# Interface edits in a nanobody against a DUF952 domain-containing protein

Target, a DUF952 domain-containing protein from the Terrabacteria group: MKILHICAKDDWQQATARGEYLADSLENEGFIHCSRSEQVEKVANSFYVGLPGLVLLHIDADRLTAEVKWEAADGDEFPHIYGPINLDAVVEIEEFEPGEDGLFKYPS

Starting nanobody (VHH): QVQLQESGGGLVQAGGSLRLSCAVSGIPSSSYVVYWYRQAPGKQRELVAIIFRNGLTSYADSAKGRFTISRDNTKNTVYLQMDNLKPEDTAVYYCNAIYNSEDYWGQGTQVTVSS

Here is the predicted structure of the unmutated complex.
Amino acid sequence: MKILHICAKDDWQQATARGEYLADSLENEGFIHCSRSEQVEKVANSFYVGLPGLVLLHIDADRLTAEVKWEAADGDEFPHIYGPINLDAVVEIEEFEPGEDGLFKYPS
Amino acid sequence: QVQLQESGGGLVQAGGSLRLSCAVSGIPSSSYVVYWYRQAPGKQRELVAIIFRNGLTSYADSAKGRFTISRDNTKNTVYLQMDNLKPEDTAVYYCNAIYNSEDYWGQGTQVTVSS
């Protein structure tokens, strides 16, 4: 099953250098925030409006060594990764930039 | 059915170059991600470079600036160009393709860099 993570391109570059992906939320909240593809546009426009230099990590959840929990937030369920992301679980990346109005589009 | 075959390894002097190839058969071009790994004796296997289906690439620190991963979709082949080689680059290099959540591995090619 594929899940998506929004991050700065620079954070992805640091993950490849380190050999695993760590988000600030892992230390601060205990897990890494992810989304289904149909949730990504709303998440991006709620938390990332106007921010350039983002990528979407496409994560095959079946390849993760860390536990994935589907947890309730904002009237929906979101996948949370309770640990670092092993890089061989990231099967695709894409540049993720806002439009001229600062809003993201992500058709699902 | 699915086969990955690495080639291009060998013995080279420090500062030299090699181009590794990973020829892929049995899966369509542009439908899989390729990871290059390497493993030196007594060490854990480590990531070297990634090329994703859309052509975007990522590199480990040990490879950045010296190695280039690329893909020729007409030949269904992924390359690792290795420049300015150092003795610490000595390892068996493996290509790994991920297609539909399945791993496919080559048998590896030895790279030996002498000083």
């Amino acid at each position: 099953m594929k899940i998506l993570h929004i991050c700065a391109k620079d954070d992805w570059q640091q993950a490849t250098a380190r050999g695993e992906y760590l988000a600030d939320s892992l230390e601060n909240e205990g897990f890494i925030h992810c989304s289904r593809s149909e949730q990504v546009e709303k998440v991006a426009n709620s938390f990332y409006v106007g921010l350039p230099g983002l990528v979407l990590l496409h994560i095959d959840a079946d390849r993760l060594t860390a536990e994935v929990k589907w947890e309730a937030a904002d009237g929906d369920e979101f996948p949370h990764i309770y640990g670092p992301i092993n890089l061989d679980a990231v099967v695709e990346i894409e540049e993720f930039e806002p439009g001229e109005d600062g809003l993201f589009k992500y058709p699902s | 059915q699915v086969q990955l075959q690495e080639s291009g390894g060998g013995l080279v002097q420090a500062g030299g170059s090699l181009r590794l190839s990973c020829a892929v058969s049995g899966i369509p071009s542009s439908s899989y991600v390729v990871y290059w790994y390497r493993q030196a004796p007594g060490k854990q296997r480590e990531l070297v470079a990634i090329i994703f289906r859309n052509g975007l690439t990522s590199y480990a620190d040990s490879a950045k600036g010296r190695f280039t991963i690329s893909r020729d979709n007409t030949k269904n082949t992924v390359y690792l160009q290795m420049d300015n080689l150092k003795p610490e680059d000595t390892a068996v290099y493996y290509c790994n393709a991920i297609y539909n959540s399945e791993d496919y591995w080559g048998q590896g090619t030895q790279v030996t860099v002498s000083s």

The site spans target helix residues W12, T16, A17, R63, L87 and D88, strand residues K2, D60, V91, E92 and I93, and loop residue V90. The nanobody initially meets it mainly through Y35 in CDR1, a stretch of CDR2, and I98, S101 and D103 in CDR3. Numbering runs sequentially along each chain. All structures and binding effects are computed, not measured. Each round edits the working design, the best so far.

## Round 1: Y35F+S58T

Binder Y35 packs on target L87 and D88 and hydrogen-bonds to the L87 and V90 backbone, while binder S58 hydrogen-bonds to target W12. Predicted binding by Y35F+S58T surpasses that of the starting design, and both edits are carried forward.

The pose shifts, placing F35 against target R63 and D88 and T58 against target T16. Framework Y37 gains hydrogen bonds to R63 and D88, while binder Y59, D61 and S101 lose contacts. The new seating may explain the gain, but neither edit is isolated.

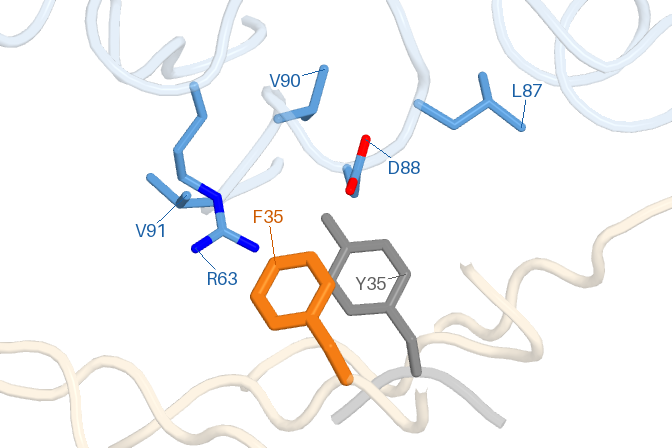
Y35F near target R63, L87, D88 and V90, with the old side chain gray, the new one orange and target residues blue. Here and below, any dashes link polar atoms that lie close in one sampled model; the discussion ignores those that don't recur across predictions.

## Round 2: F35V+I98L+S101Y

Binder F35 packs on target R63 and D88, I98 lies against R63 and V91, and S101 grazes K2. The variant is predicted to be strongly affinity-lowering and is dropped. No reliable pose emerges. Valine may leave the ring's space unfilled, though any of the edits could contribute.

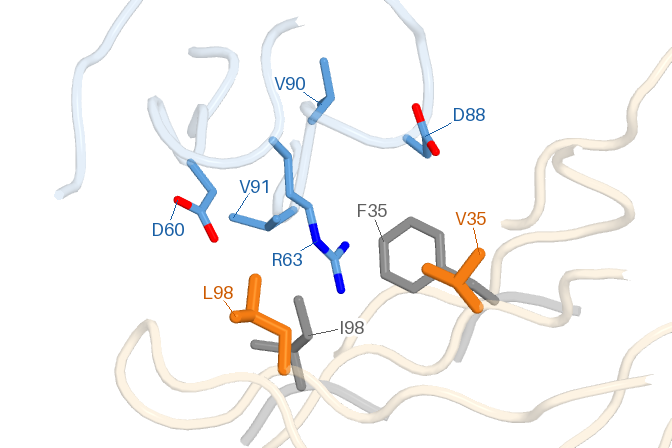
I98L and F35V near target D60, R63, D88 and V91.

## Round 3: F52V+N96F

Binder F52 covers target W12, V90, V91 and I93, and binder N96 hydrogen-bonds to target R63. The binding prediction is much weakened, and the working design stands. The complex cannot be modelled confidently. Removing a broad hydrophobic contact and a polar partner for R63 could both be costly.

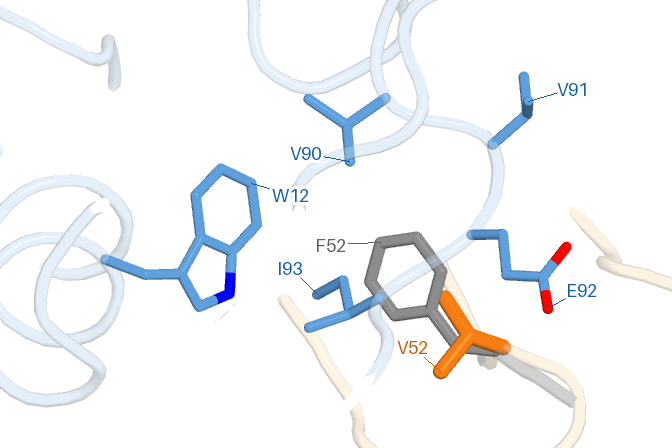
F52V, laid onto the earlier design's pose, near target W12, V90, V91 and I93.

## Round 4: F35Y+E102R

Binder F35 rests on target R63 and D88, while binder E102 has no steady contact. Predicted binding by F35Y+E102R trails far behind that of the working design. Y35 keeps the packing and adds a hydrogen bond to the target V90 backbone, and R102 finds no partner. These contacts do not explain the loss.

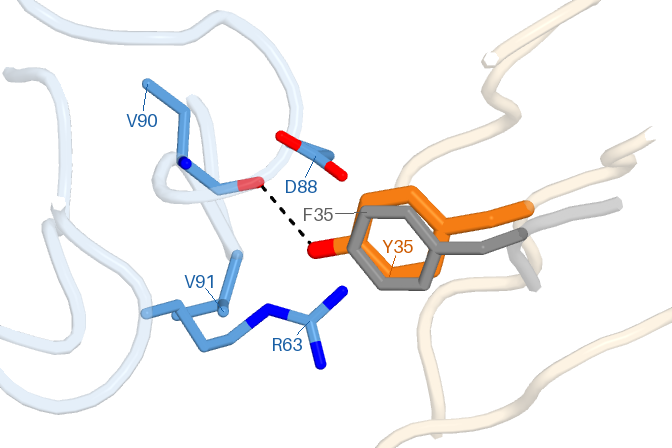
F35Y near target R63, D88, V90 and V91.

## Round 5: F52Y

Binder F52 packs on target W12, V90, V91 and I93. F52Y is predicted to be affinity-preserving and is not adopted in this round. Tyrosine hydrogen-bonds to the V90 backbone and packs on V90 through I93, but leaves W12. The gains and losses appear to balance.

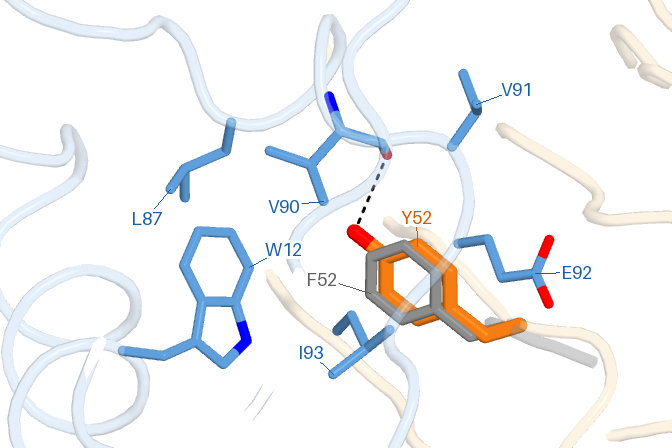
F52Y near target W12, V90, V91, E92 and I93.

## Round 6: N96D

Binder N96 hydrogen-bonds to target R63. The computed call for N96D is weakened binding, so asparagine stays. D96 forms a salt bridge with R63, while binder F52 loses target W12. R63 already pairs with binder D103, so a second carboxylate may not repay the cost of shedding its water.

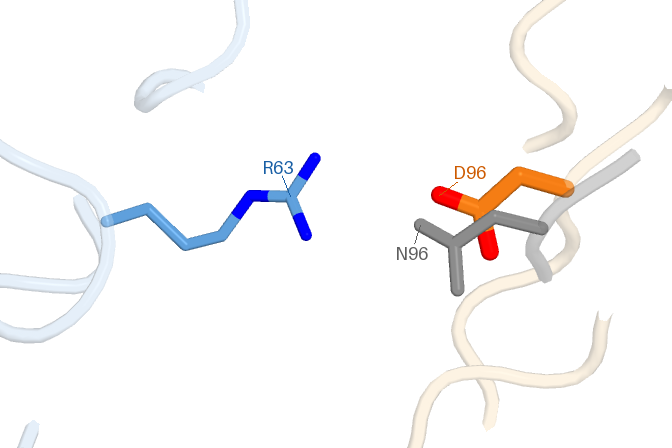
N96D beside target R63.

## Round 7: S101R

Binder S101 makes only glancing contact with target K2. Predicted binding by S101R falls far below that of the working design. R101 holds no steady contact. Repulsion near the lysine is plausible, although the contacts do not establish it.

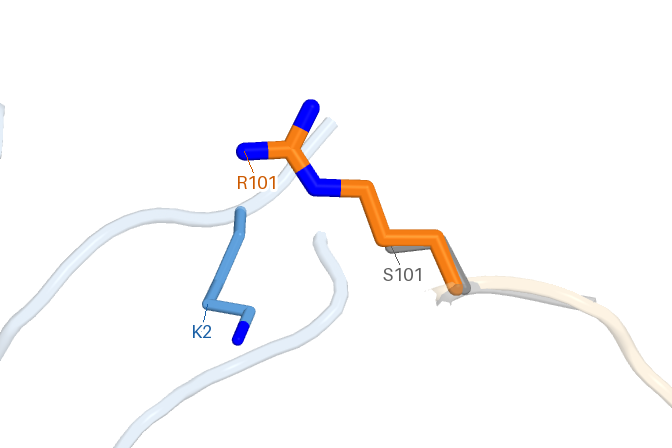
S101R near target K2.

## Round 8: F52Y+L56I+T57I

In CDR2, F52 covers target W12, V90, V91 and I93, L56 packs on target I93, and T57 has no steady contact. The variant is predicted to be affinity-enhancing and becomes the working design.

Y52 again bonds to the V90 backbone, I56 stays on I93, and I57 remains unengaged. Binder F35 gains packing on target V91. Because F52Y alone is neutral, the gain probably depends on one or both isoleucines, whose branched side chains may steady CDR2.

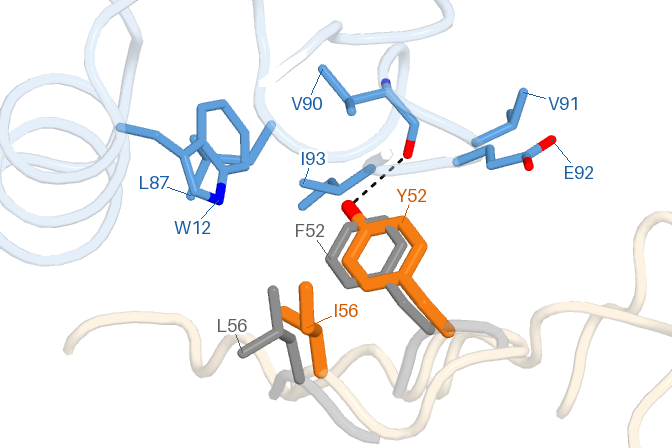
F52Y and L56I near target W12, V90, V91, E92 and I93.

## Round 9: F35P+I98V

Binder F35 and I98 both pack on target R63 and V91, and F35 also meets D88. Binding is predicted to be much weakened, and neither edit is kept. No dependable pose is found. Both replacements shrink the shared contact surface, and proline may also distort the binder's strand.

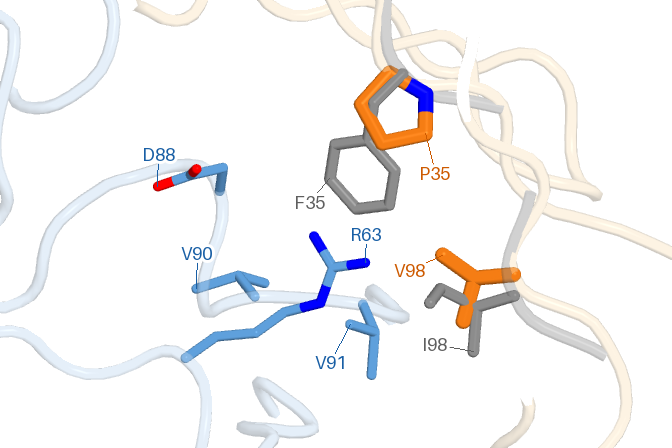
F35P and I98V near target R63, D88, V90 and V91.

## Round 10: R53Q

Binder R53 forms a salt bridge with target E92. Predicted binding by R53Q resembles that of the working design, which retains arginine. Q53 packs on E92 and hydrogen-bonds to the target V91 backbone, while binder F35 loses V91. Neutral polar contacts can apparently replace this charge pair.

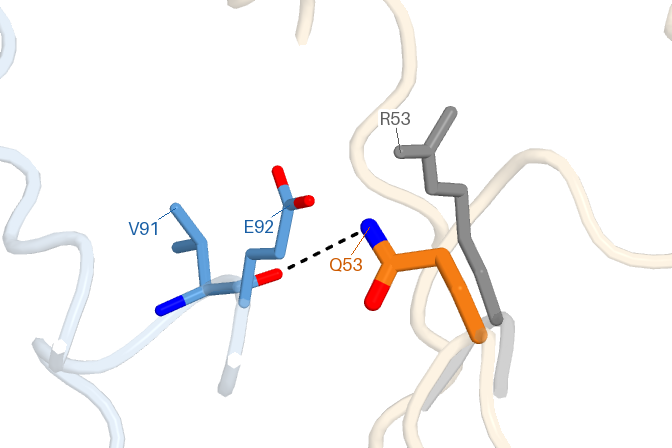
R53Q beside target V91 and E92.

## Round 11: I50L+Y52H+I56V

Binder I50 brushes target L87 and D88, Y52 lies along V90 through I93, and I56 packs on I93. The variant is predicted to be strongly affinity-lowering and is set aside. Its pose is unresolved. Smaller residues at 52 and 56 may cover the target strand poorly, but I50L could also be responsible.

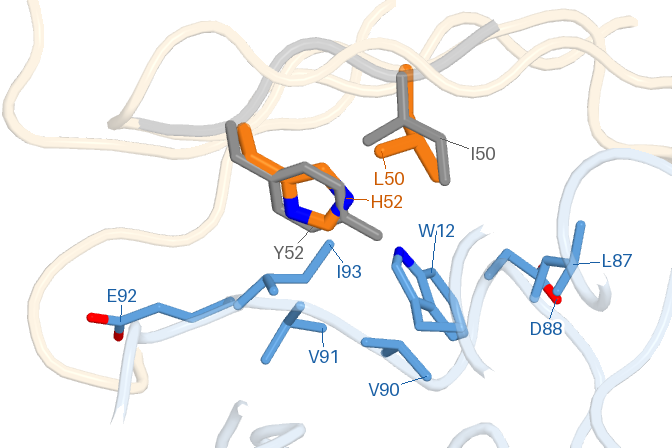
Y52H and I50L near target L87, D88, V90, V91 and I93.

## Round 12: I98L

Binder I98 packs on target R63 and V91. The computed binding call is essentially unchanged, and isoleucine stays.

L98 keeps only V91. Binder V33 and F35 lose V91, N96 loses its bond to R63, and R53 approaches the like-charged target K2, while binder K64 gains a hydrogen bond to target T16. This tolerance suggests that F35V or S101Y drives the round 2 loss, although the background differs.

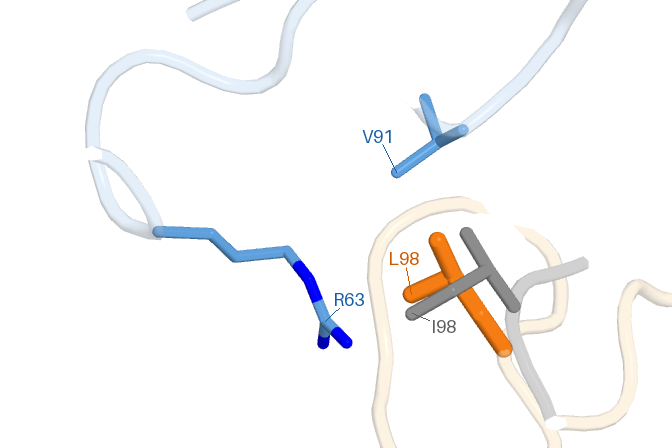
I98L beside target R63 and V91.

## Round 13: I50L+D103N

Binder I50 lightly contacts target L87 and D88, and binder D103 forms a salt bridge with target R63. Predicted binding by I50L+D103N lags far behind that of the working design. No credible pose results. Neutralizing R63's partner is a plausible cause, but I50L also appears in the poorly placed round 11 variant.

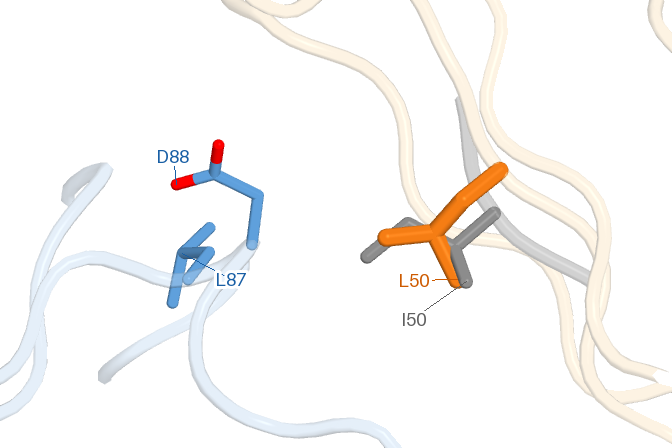
I50L near target L87 and D88.

## Round 14: Y52Q+N54G+I56N

Binder Y52 packs along target V90 through I93 and bonds to the V90 backbone, N54 bonds to the I93 backbone, and I56 rests on I93. The variant is predicted to be strongly affinity-lowering and is discarded.

Q52 keeps the backbone bond but, like N56, packs only on I93. G54 loses steady contact, while binder I50 gains target D88. The V90 bond apparently cannot offset the combined loss of nonpolar surface and the N54 bond.

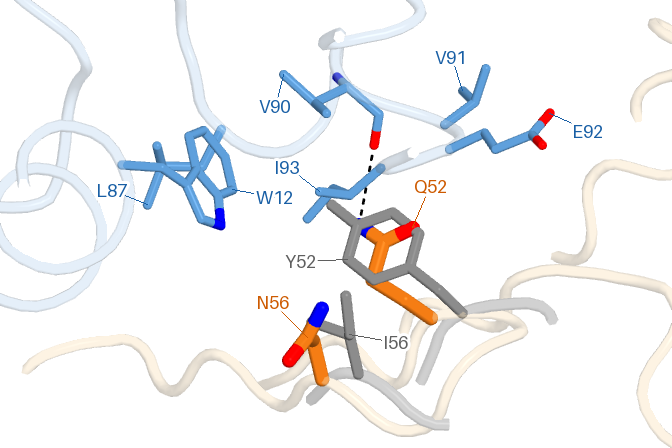
Y52Q and I56N near target V90, V91, E92 and I93.

## Round 15: I50N+I56S+D103E

Binder I50 skims target L87 and D88, I56 packs on I93, and D103 pairs with R63. The binding prediction is much weakened, leaving the working design in place.

N50 disengages, S56 scarcely reaches I93, and E103 sits near the like-charged target D60 instead of pairing with R63. Binder Y52 gains target W12, but N54 and K64 lose their bonds to the target backbone. Reduced packing and a misplaced charge may both contribute.

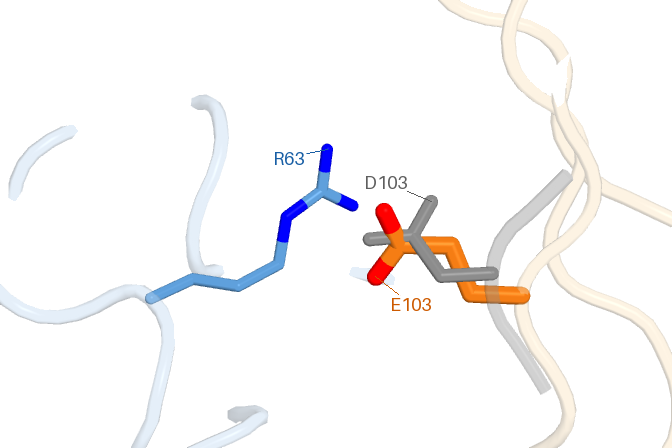
D103E near target R63.

## Round 16: F35H

Binder F35 packs on target R63, D88 and V91. Predicted binding by F35H falls well short of that of the working design, a large loss.

H35 makes no steady contact and the pose shifts. Binder Y37 loses R63 and D88, and binder R53 nears target K2. This single edit suggests that the larger, nonpolar phenyl ring holds the arrangement on which Y37 depends.

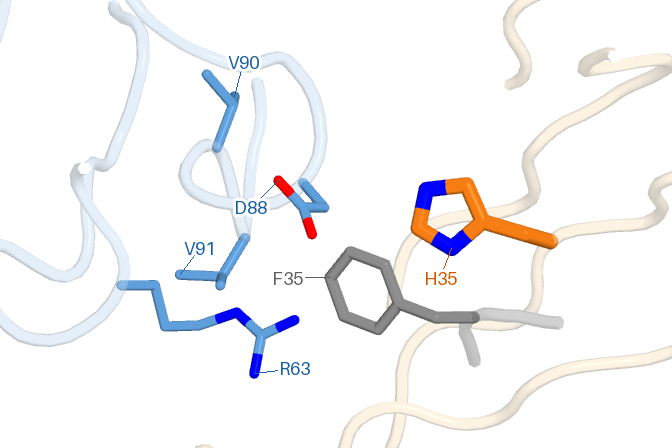
F35H near target R63, D88, V90 and V91.

## Round 17: N96K

Binder N96 hydrogen-bonds to target R63. N96K is predicted to be strongly affinity-lowering and is not kept. K96 puts positive charge beside R63. Binder F35 loses R63 and V91, and V33 loses V91, although binder D61 gains target A17. Repulsion is a likely factor, but N96D also lowers predicted binding, so this position seems to prefer a small neutral residue.

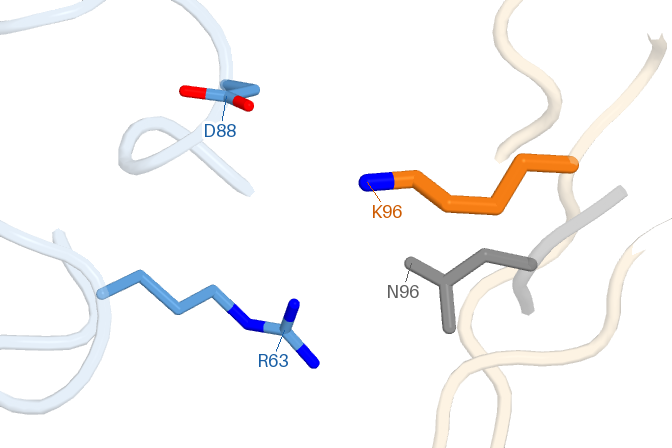
N96K near target R63 and D88.

## Round 18: I98Y

Binder I98 lies against target R63 and V91. For I98Y, the computed binding call is improved, and the edit is carried forward.

Y98 keeps both contacts, extends to target K2 and D60, and hydrogen-bonds to D60. Framework L47 gains packing on target L87 and K64 bonds to target T16, while binder V33 loses V91. Tyrosine probably suits this mixed patch because its ring packs on the nonpolar parts of charged side chains while its hydroxyl can reach a carboxylate, something neither isoleucine nor leucine offers.

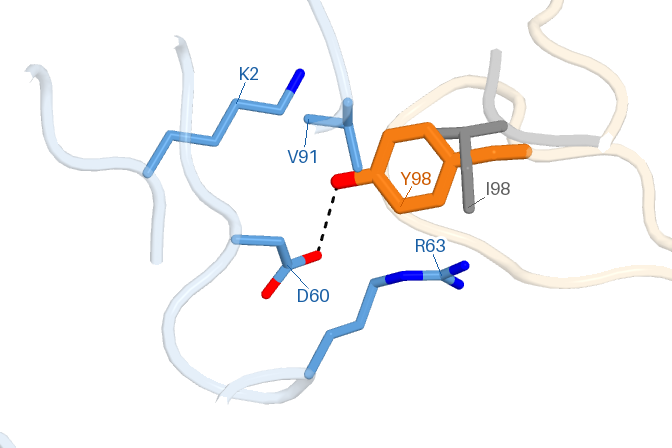
I98Y near target K2, D60, R63 and V91.

## Round 19: V33I+N96W

Binder V33 and N96 now only graze target V91 and R63, respectively. Predicted binding by V33I+N96W trails that of the working design by a wide margin. I33 packs on V91, but W96 has no steady contact. Tryptophan may fit poorly, consistent with the other replacements at 96, though the edits are not separated.

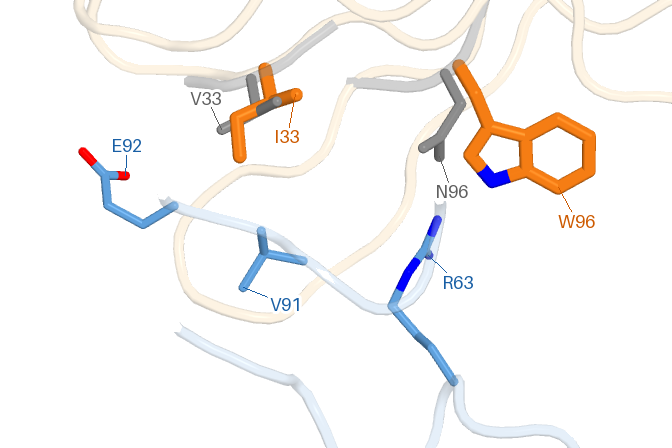
V33I and N96W near target R63, V91 and E92.

## Final design

The best design is the round 18 variant, Y35F+F52Y+L56I+T57I+S58T+I98Y. Its interface is modelled with confidence, and its predicted binding far exceeds that of the starting nanobody.

Final sequence: QVQLQESGGGLVQAGGSLRLSCAVSGIPSSSYVVFWYRQAPGKQRELVAIIYRNGIITYADSAKGRFTISRDNTKNTVYLQMDNLKPEDTAVYYCNAYYNSEDYWGQGTQVTVSS

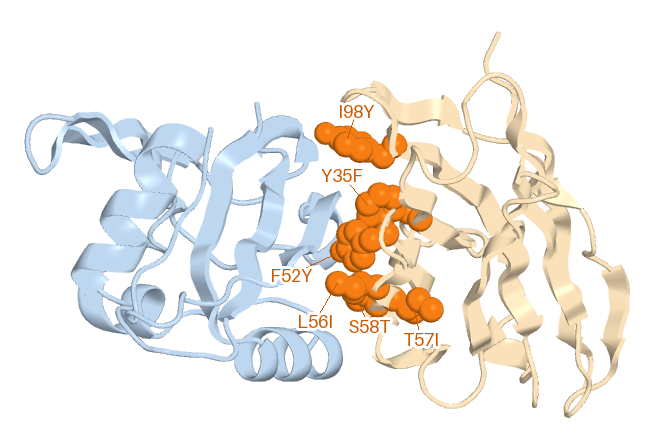
The final complex, with the target pale blue, the binder pale orange and side chains that differ from the start as orange spheres.

## What this target wants from a binder

Around target R63, the predictions favor aromatic packing supported by well-placed polar groups. Binder F35 packs on R63 and D88, Y37 hydrogen-bonds to both, and Y98 spans K2, D60, R63 and V91. Aspartate at 103 supplies the salt bridge, and asparagine outperforms either charge tested at 96.

Along target V90 through I93, they favor phenylalanine or tyrosine at binder 52, a backbone hydrogen bond from N54, and a bulky aliphatic residue at 56, with I56 and I57 favored as a set alongside Y52. Position 53 accepts arginine or glutamine. Binder T58 and K64 meet target T16, and L47 covers L87 and D88.

Single edits argue against histidine at 35, aspartate or lysine at 96, and arginine at 101. Combined edits caution, less conclusively, against small residues at 35, 52 and 56, aromatics at 96, and changes to I50 or D103. An added salt bridge or hydrogen bond does not by itself ensure better predicted binding, and the favored designs keep the aromatic packing on both patches.